# Side-chain choices in a minibinder for a transcriptional repressor

The target is a transcriptional repressor from Pseudomonadota.

Target sequence: MMSKSLTKNQTLVLDTLMASPKPQTAYSLLDQLKEHGLKAPPQIYRALEKLLELGLIHKLESINSFVACQHHDCAHQIAGFAICDGCDRVAEIIDDRLELQIYAVAKTAGLVPKKSTMEIHGLCSSCEGSKA

Starting minibinder sequence: DNHPSIDLLDLIKLIGASIKLIAELIKNGVPKEEILAQLQDSIDFYKDQYDITKAKGNSKDIQIMLALMESIIDAFEKLYKKVAN

A model of the two together, with the target as the first chain:
């Protein structure tokens, strides 16, 4: 039998991220999954690395956290995210015009882009209203 | 803030989890070959994270993180030798 889908550890990590309304750090994943036998940081990081390689999750560098991919059919060179600093909810940004503009700006700076990421931090309307 | 200090806190927590795991394996009488494998896996992990972190720059937080990684690598290498003997 050929079993070349996700391993048990990879599935556990992906399912946890898919069920989470918020980004999760590697430690948060470790803490949540220790009762399933994932107690070692290398186990979590190996699963995360494979899931990143497969494009099933994204890393949010600004908060050292991971999210499940929301738009699986994207072939864009831009990975964009809007992050609420109040509630940690994250939305993927998909905008063809923005992608073209980022590419154009990089070219004026003398760079041919291979990969681009954008992370925007702010407050969603809920959290903005609650700061009274 | 998206300051490296957030990454520093996570590193401290991960180091703690690594130490706790090794201590549990030793306490529970796990065969030494399995303890050695876990130690080596952890050493390799922190060496890889050291290289990744070093590439990010030389801020104060980066310097603290590199020092912590060097310390845990050294401690686990010494423990590896003790368990192997």
């Amino acid at each position: 039998m050929m079993s070349k889908s996700l391993t048990k550890n990879q599935t556990l990590v992906l399912d946890t991220l898919m069920a989470s309304p918020k980004p999760q750090t590697a430690y948060s994943l470790l803490d949540q999954l220790k009762e399933h036998g994932l107690k070692a940081p290398p186990q979590i990081y190996r699963a995360l690395e494979k899931l990143l390689e497969l494009g099933l999750i994204h890393k949010l560098e600004s908060i050292n956290s991971f999210v499940a991919c929301q738009h699986h059919d994207c072939a864009h060179q831009i990975a964009g995210f809007a992050i609420c600093d109040g509630c940690d909810r994250v939305a993927e940004i998909i905008d063809d015009r923005l992608e073209l503009q980022i590419y154009a700006v990089a070219k004026t700076a003398g760079l041919v882009p291979k990969k681009s990421t954008m992370e925007i931090h702010g407050l969603c309307s809920s959290c903005e209203g609650s700061k009274a | 803030d998206n300051h490296p200090s957030i990454d520093l806190l996570d590193l401290i927590k991960l180091i703690g989890a690594s130490i706790k795991l090794i201590a549990e394996l030793i306490k529970n009488g796990v065969p030494k070959e399995e303890i050695l494998a876990q130690l080596q896996d952890s050493i390799d992990f922190y060496k890889d994270q050291y290289d990744i972190t070093k590439a990010k720059g030389n801020s104060k937080d980066i310097q603290i993180m590199l020092a912590l990684m060097e310390s845990i690598i050294d401690a686990f290498e010494k423990l590896y030798k003790k368990v192997a003997n």

All structures and binding outcomes here are computed predictions, and none comes from an experiment.

## The contacts around target P41

What happens with A17M, in the binder's first helix?

Result: The mutant is expected to be a weaker binder than the template, meaning the best design so far. Binder A17 lightly brushes target L30, K39 and P41, whereas with methionine the model cannot place the binder reliably. There is probably too little room for a long side chain.

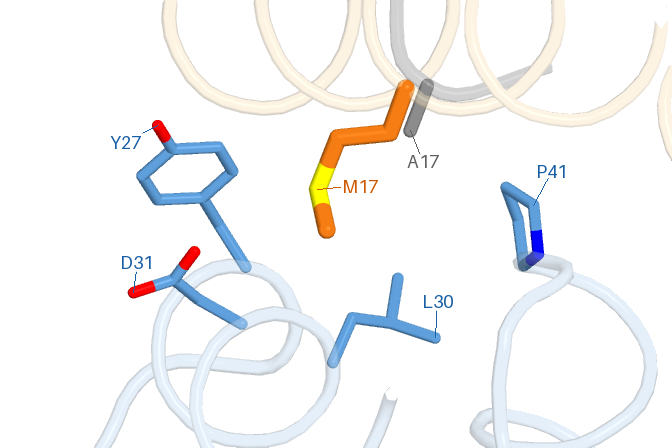
A17M near target Y27, L30, D31 and P41, with the old side chain gray, the new one orange and target residues blue. Throughout, dashed lines are the polar contacts of just the one model drawn; the text counts only contacts that most of the models share.

How does F45Y, in the binder's second helix, fare?

Result: The predicted effect is strongly negative. Binder F45 rests against target P41, P42 and Y45, and the mutant has no dependable docking arrangement. Tyrosine adds only a hydroxyl, which may be hard to fit or to hydrogen-bond in this largely nonpolar patch.

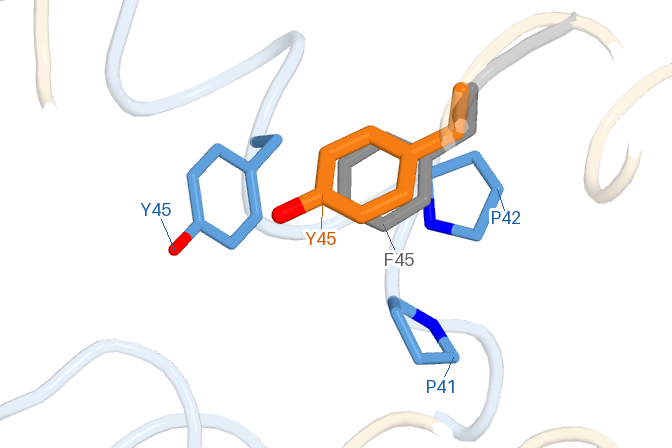
F45Y, with the mutant laid onto the template's pose, beside target P41, P42 and Y45.

## The flanks of the helices and the N-terminal loop

What does the charge reversal D48K do in the second helix?

Result: It is expected to enhance affinity greatly, and the mutant becomes the template. Binder D48 has no consistent partner, while K48 forms a salt bridge with target E49. The likely benefit is that an acid near another acid gives way to a longer, oppositely charged side chain.

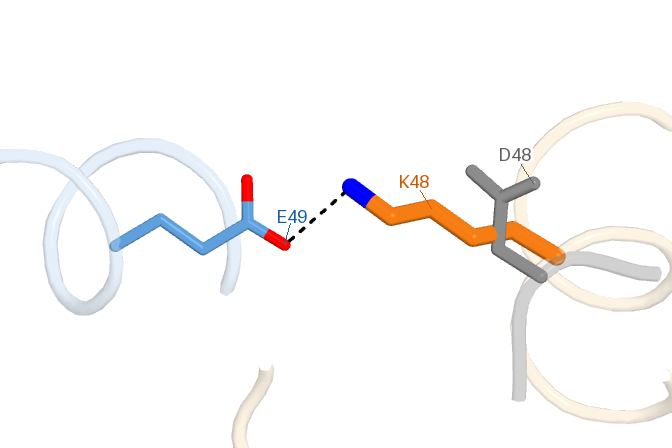
D48K beside target E49.

What about L21E, in the first helix?

Result: The modelled interface deteriorates. Both leucine and glutamate lie against target K39 and A40, but the acid gains no salt bridge with that lysine. It may give up nonpolar contact without getting anything in return.

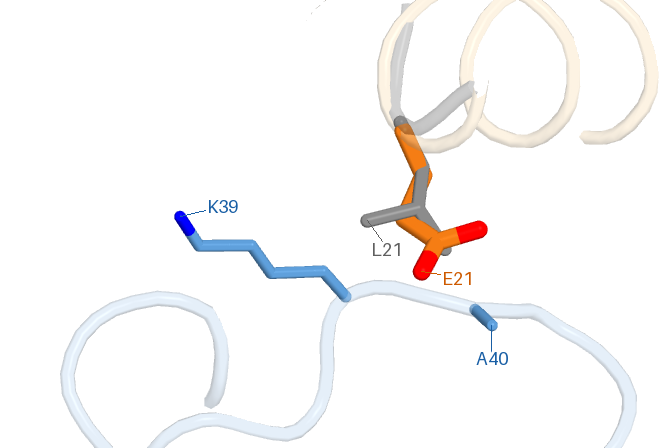
L21E with target K39 and A40.

Does P4A, in the binder's N-terminal loop, make a difference?

Result: Predicted binding is essentially unchanged. Neither residue keeps up contact with the target, and the template retains its proline.

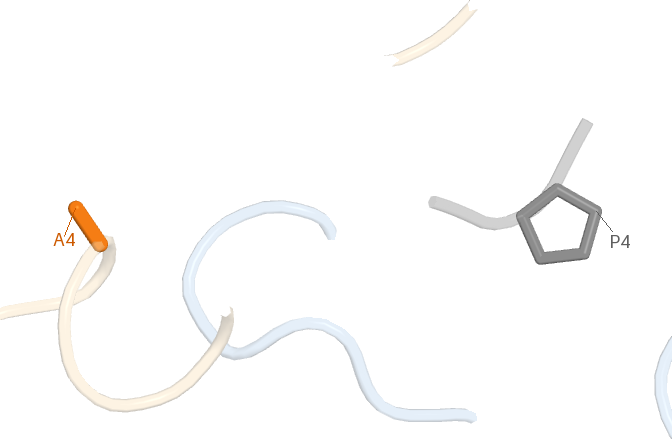
P4A, with the old binder laid onto the new pose and no target residue close enough to draw.

## The aromatic contact at target P41, P42 and Y45

How does the larger ring of F45W compare?

Result: This mutant is far less likely to bind, by the model. Tryptophan still meets target P41, P42 and Y45, but binder D41 loses its packing against P42. New hydrogen bonds, from binder H3 to target E49 and a backbone-mediated one between binder S5 and target K59, do not compensate. The extra bulk may shift how the binder sits.

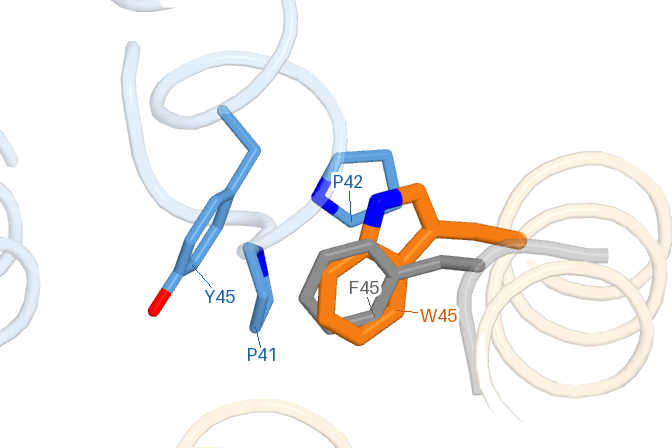
F45W against target P41, P42 and Y45.

## Facing target N64 and E49

What follows from I6P, at the start of the first helix?

Result: The modelled interface improves, and I6P joins D48K in the template. Binder I6 makes no lasting contact, whereas proline grazes target N64; meanwhile, the salt bridge from binder E24 to target K39 disappears. These contacts hardly explain the gain. Proline is often comfortable at the beginning of a helix and may steady the backbone here.

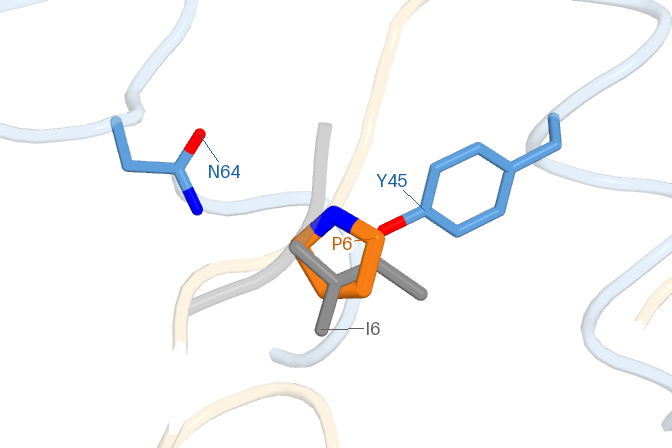
I6P near target Y45 and N64.

Does K48R, one basic residue for another, change the picture?

Result: The predicted effect is neutral, so lysine stays. Arginine makes the same salt bridge with target E49, suggesting that positive charge matters more than the shape carrying it.

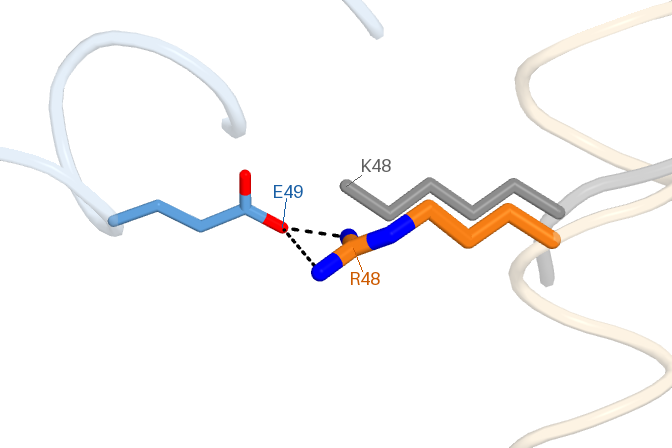
K48R beside target E49.

What does D7S do early in the first helix?

Result: Expected affinity stays about level, and the substitution is not kept. Serine sits against target N64 just as aspartate does. The bridge between binder E24 and target K39 returns, with no evident net benefit.

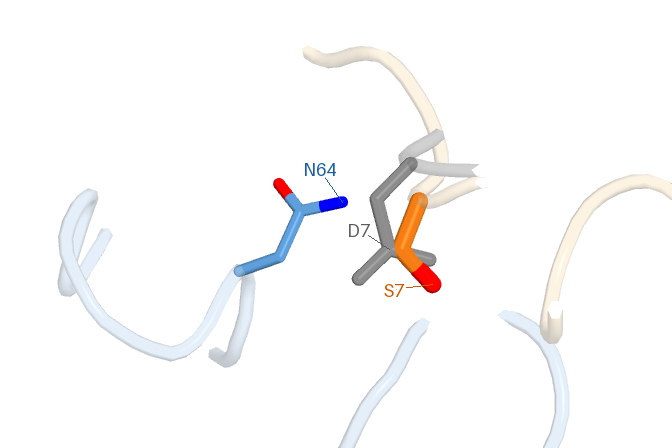
D7S next to target N64.

## The middle of the two helices

Does the branching of the side chain matter in L14I?

Result: The mutant is about as likely to bind, by the model, and leucine remains. Either residue reaches from the first helix to nestle against target Y27, P41 and Y45. This patch appears to accept both shapes of a medium-sized hydrophobic group.

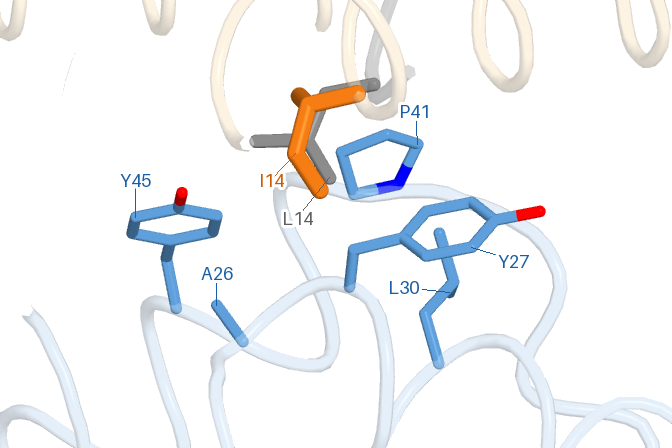
L14I among target A26, Y27, L30, P41 and Y45.

And D41Q, in the second helix?

Result: This substitution is expected to reduce affinity. Binder D41 fits against target P42 and forms a salt bridge with target R46, while glutamine only skims them. Losing the charge pair is the likely cost, perhaps along with a poorer fit for the longer side chain.

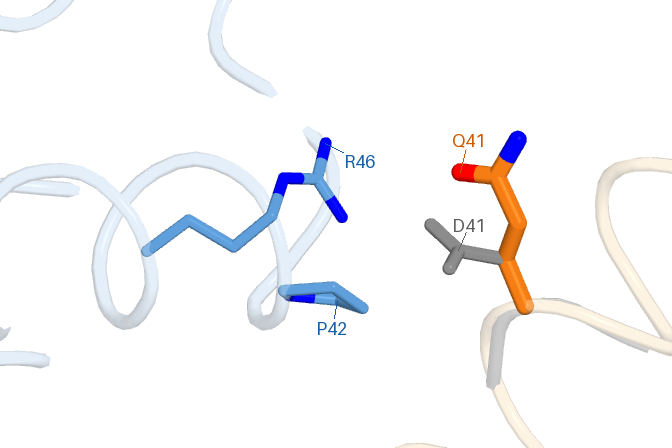
D41Q with target P42 and R46.

## Around the rim of the interface

What comes of S5E, which adds an acid to the N-terminal loop?

Result: The predicted effect is negative. Binder S5 has no regular target contact, and glutamate comes just within reach of target E61 and N64. Repulsion from E61 is plausible, although the contact is faint.

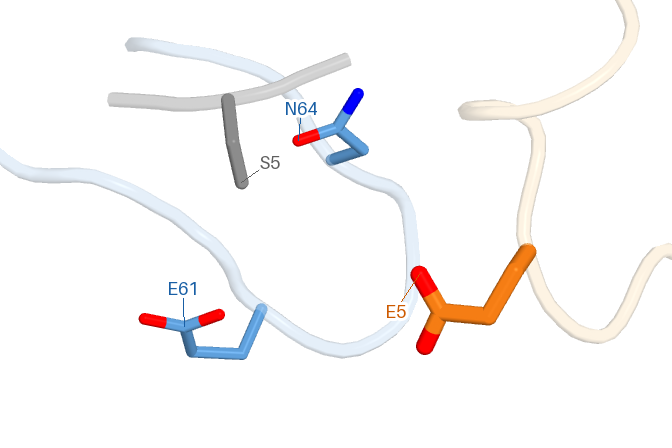
S5E, with the old binder laid onto the new pose, near target E61 and N64.

How does the first helix take an aromatic ring with L21Y?

Result: The modelled interface is about as good as before, and the template keeps leucine. Tyrosine covers the same target residues, K39 and A40. Set beside L21E, this suggests that the position needs a sizeable nonpolar surface but is flexible about shape.

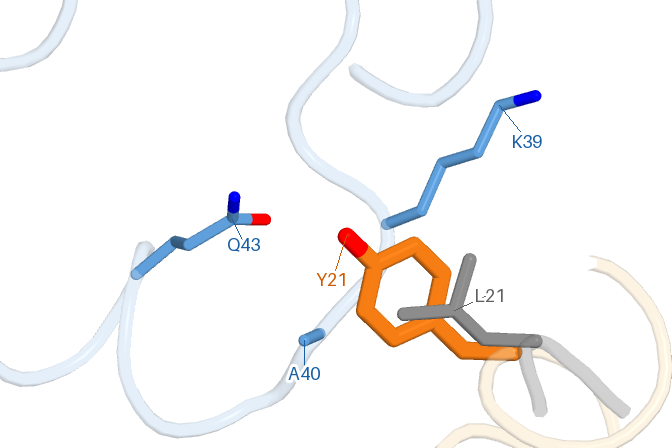
L21Y beside target K39, A40 and Q43.

What is the effect of H3Y, in the N-terminal loop?

Result: Predicted affinity hardly moves, so histidine stays. Tyrosine settles against target E49, where histidine has no stable contact, and binder E24 again pairs with target K39. Additional contacts do not necessarily make a better design.

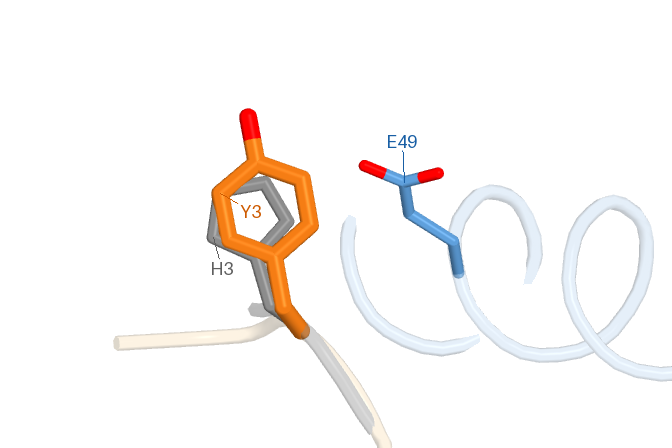
H3Y near target E49.

What about its neighbour, with N2A?

Result: No real change in binding is expected, and the template is unaltered. Binder N2 has no persistent partner, while alanine makes a glancing contact with target L52. The bridge from binder E24 to target K39 reappears here too.

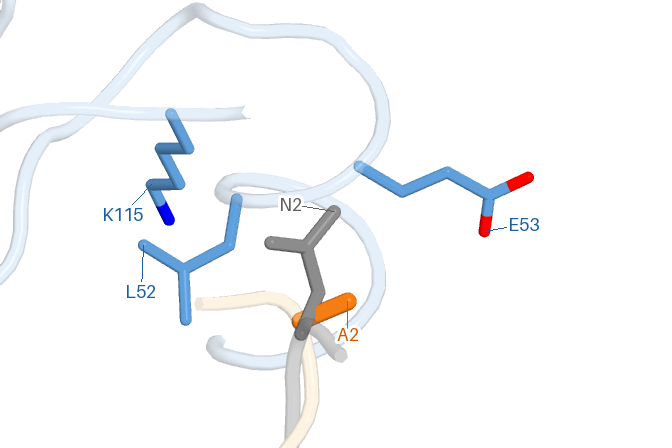
N2A with target L52, E53 and K115.

How does D7A, in the first helix, perform?

Result: The mutant is expected to be a stronger binder and becomes the template. Alanine lies against target N64, as aspartate and serine do, so the contacts alone do not explain the difference. Because D7S is neutral, removing the charge seems insufficient. Alanine's preference for helices or its nonpolar methyl group may be what counts.

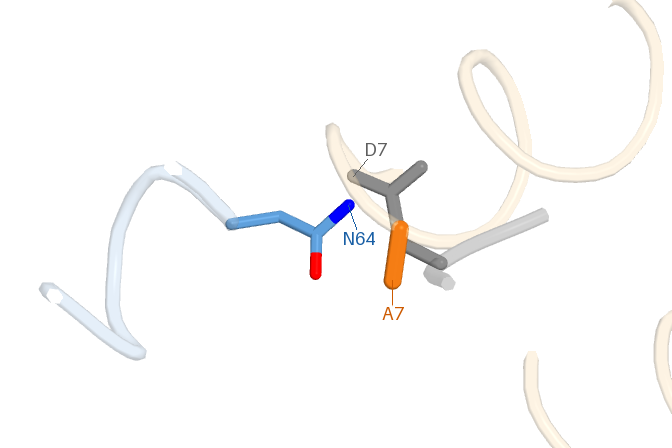
D7A next to target N64.

What does K56V do, farther along the second helix?

Result: The predicted effect is negligible, and lysine is retained. Binder K56 forms a salt bridge with target E61 but also sits near the positive charge of target K59. Valine engages neither, so losing an attraction and a repulsion together may roughly cancel out.

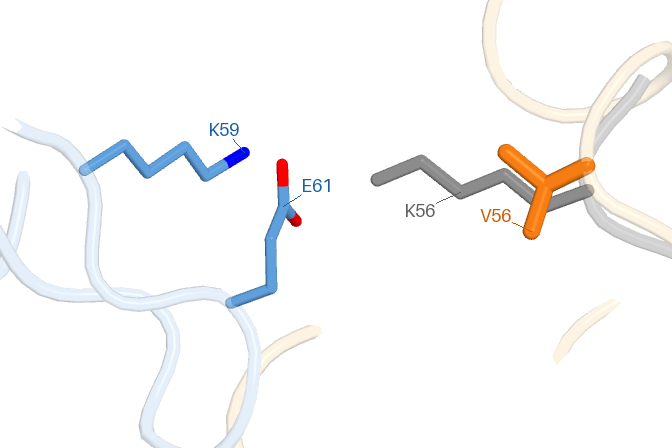
K56V with target K59 and E61.

## The whole interface

The best design carries I6P/D7A/D48K. It is expected to be a far stronger binder than the starting design, and its interface is modelled with confidence.

Final sequence: DNHPSPALLDLIKLIGASIKLIAELIKNGVPKEEILAQLQDSIDFYKKQYDITKAKGNSKDIQIMLALMESIIDAFEKLYKKVAN

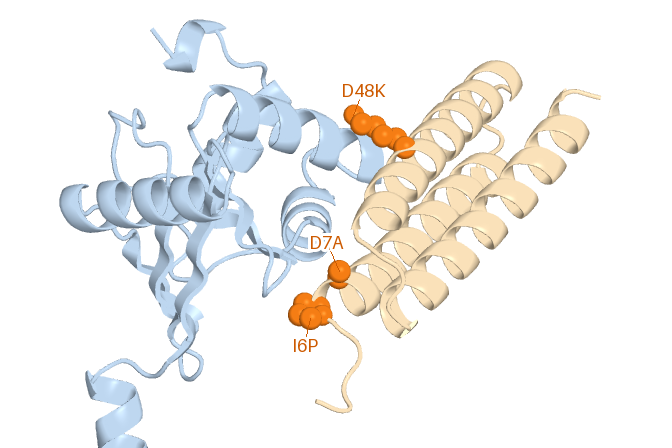
The final complex, with the target pale blue, the binder pale orange and the side chains of I6P/D7A/D48K as orange spheres.

The predictions favor a closely fitted, nonpolar centre. Binder position 45 prefers phenylalanine against target P41, P42 and Y45, and position 14 takes leucine or isoleucine against target Y27, P41 and Y45. Position 17 does better with small alanine than with methionine, while position 21 accepts leucine or tyrosine over target K39 and A40.

Around that centre, the model favors complementary charges: aspartate at binder position 41 for target R46, and lysine or arginine at 48 for target E49. At the start of the first helix it prefers proline at 6 and alanine at 7, which in the final complex rest against target I63 and N64, respectively. Binder D10 hydrogen-bonds to target T25, N64 and the backbone of Y27, binder K13 leans on target Y27, and binder Q49 meets target Y45, though no mutant tests these three positions.

Above all, the predictions argue against enlarging the ring of binder F45. They also disfavor replacing binder D41 with neutral glutamine and placing acids at binder positions 5, 21 or 48.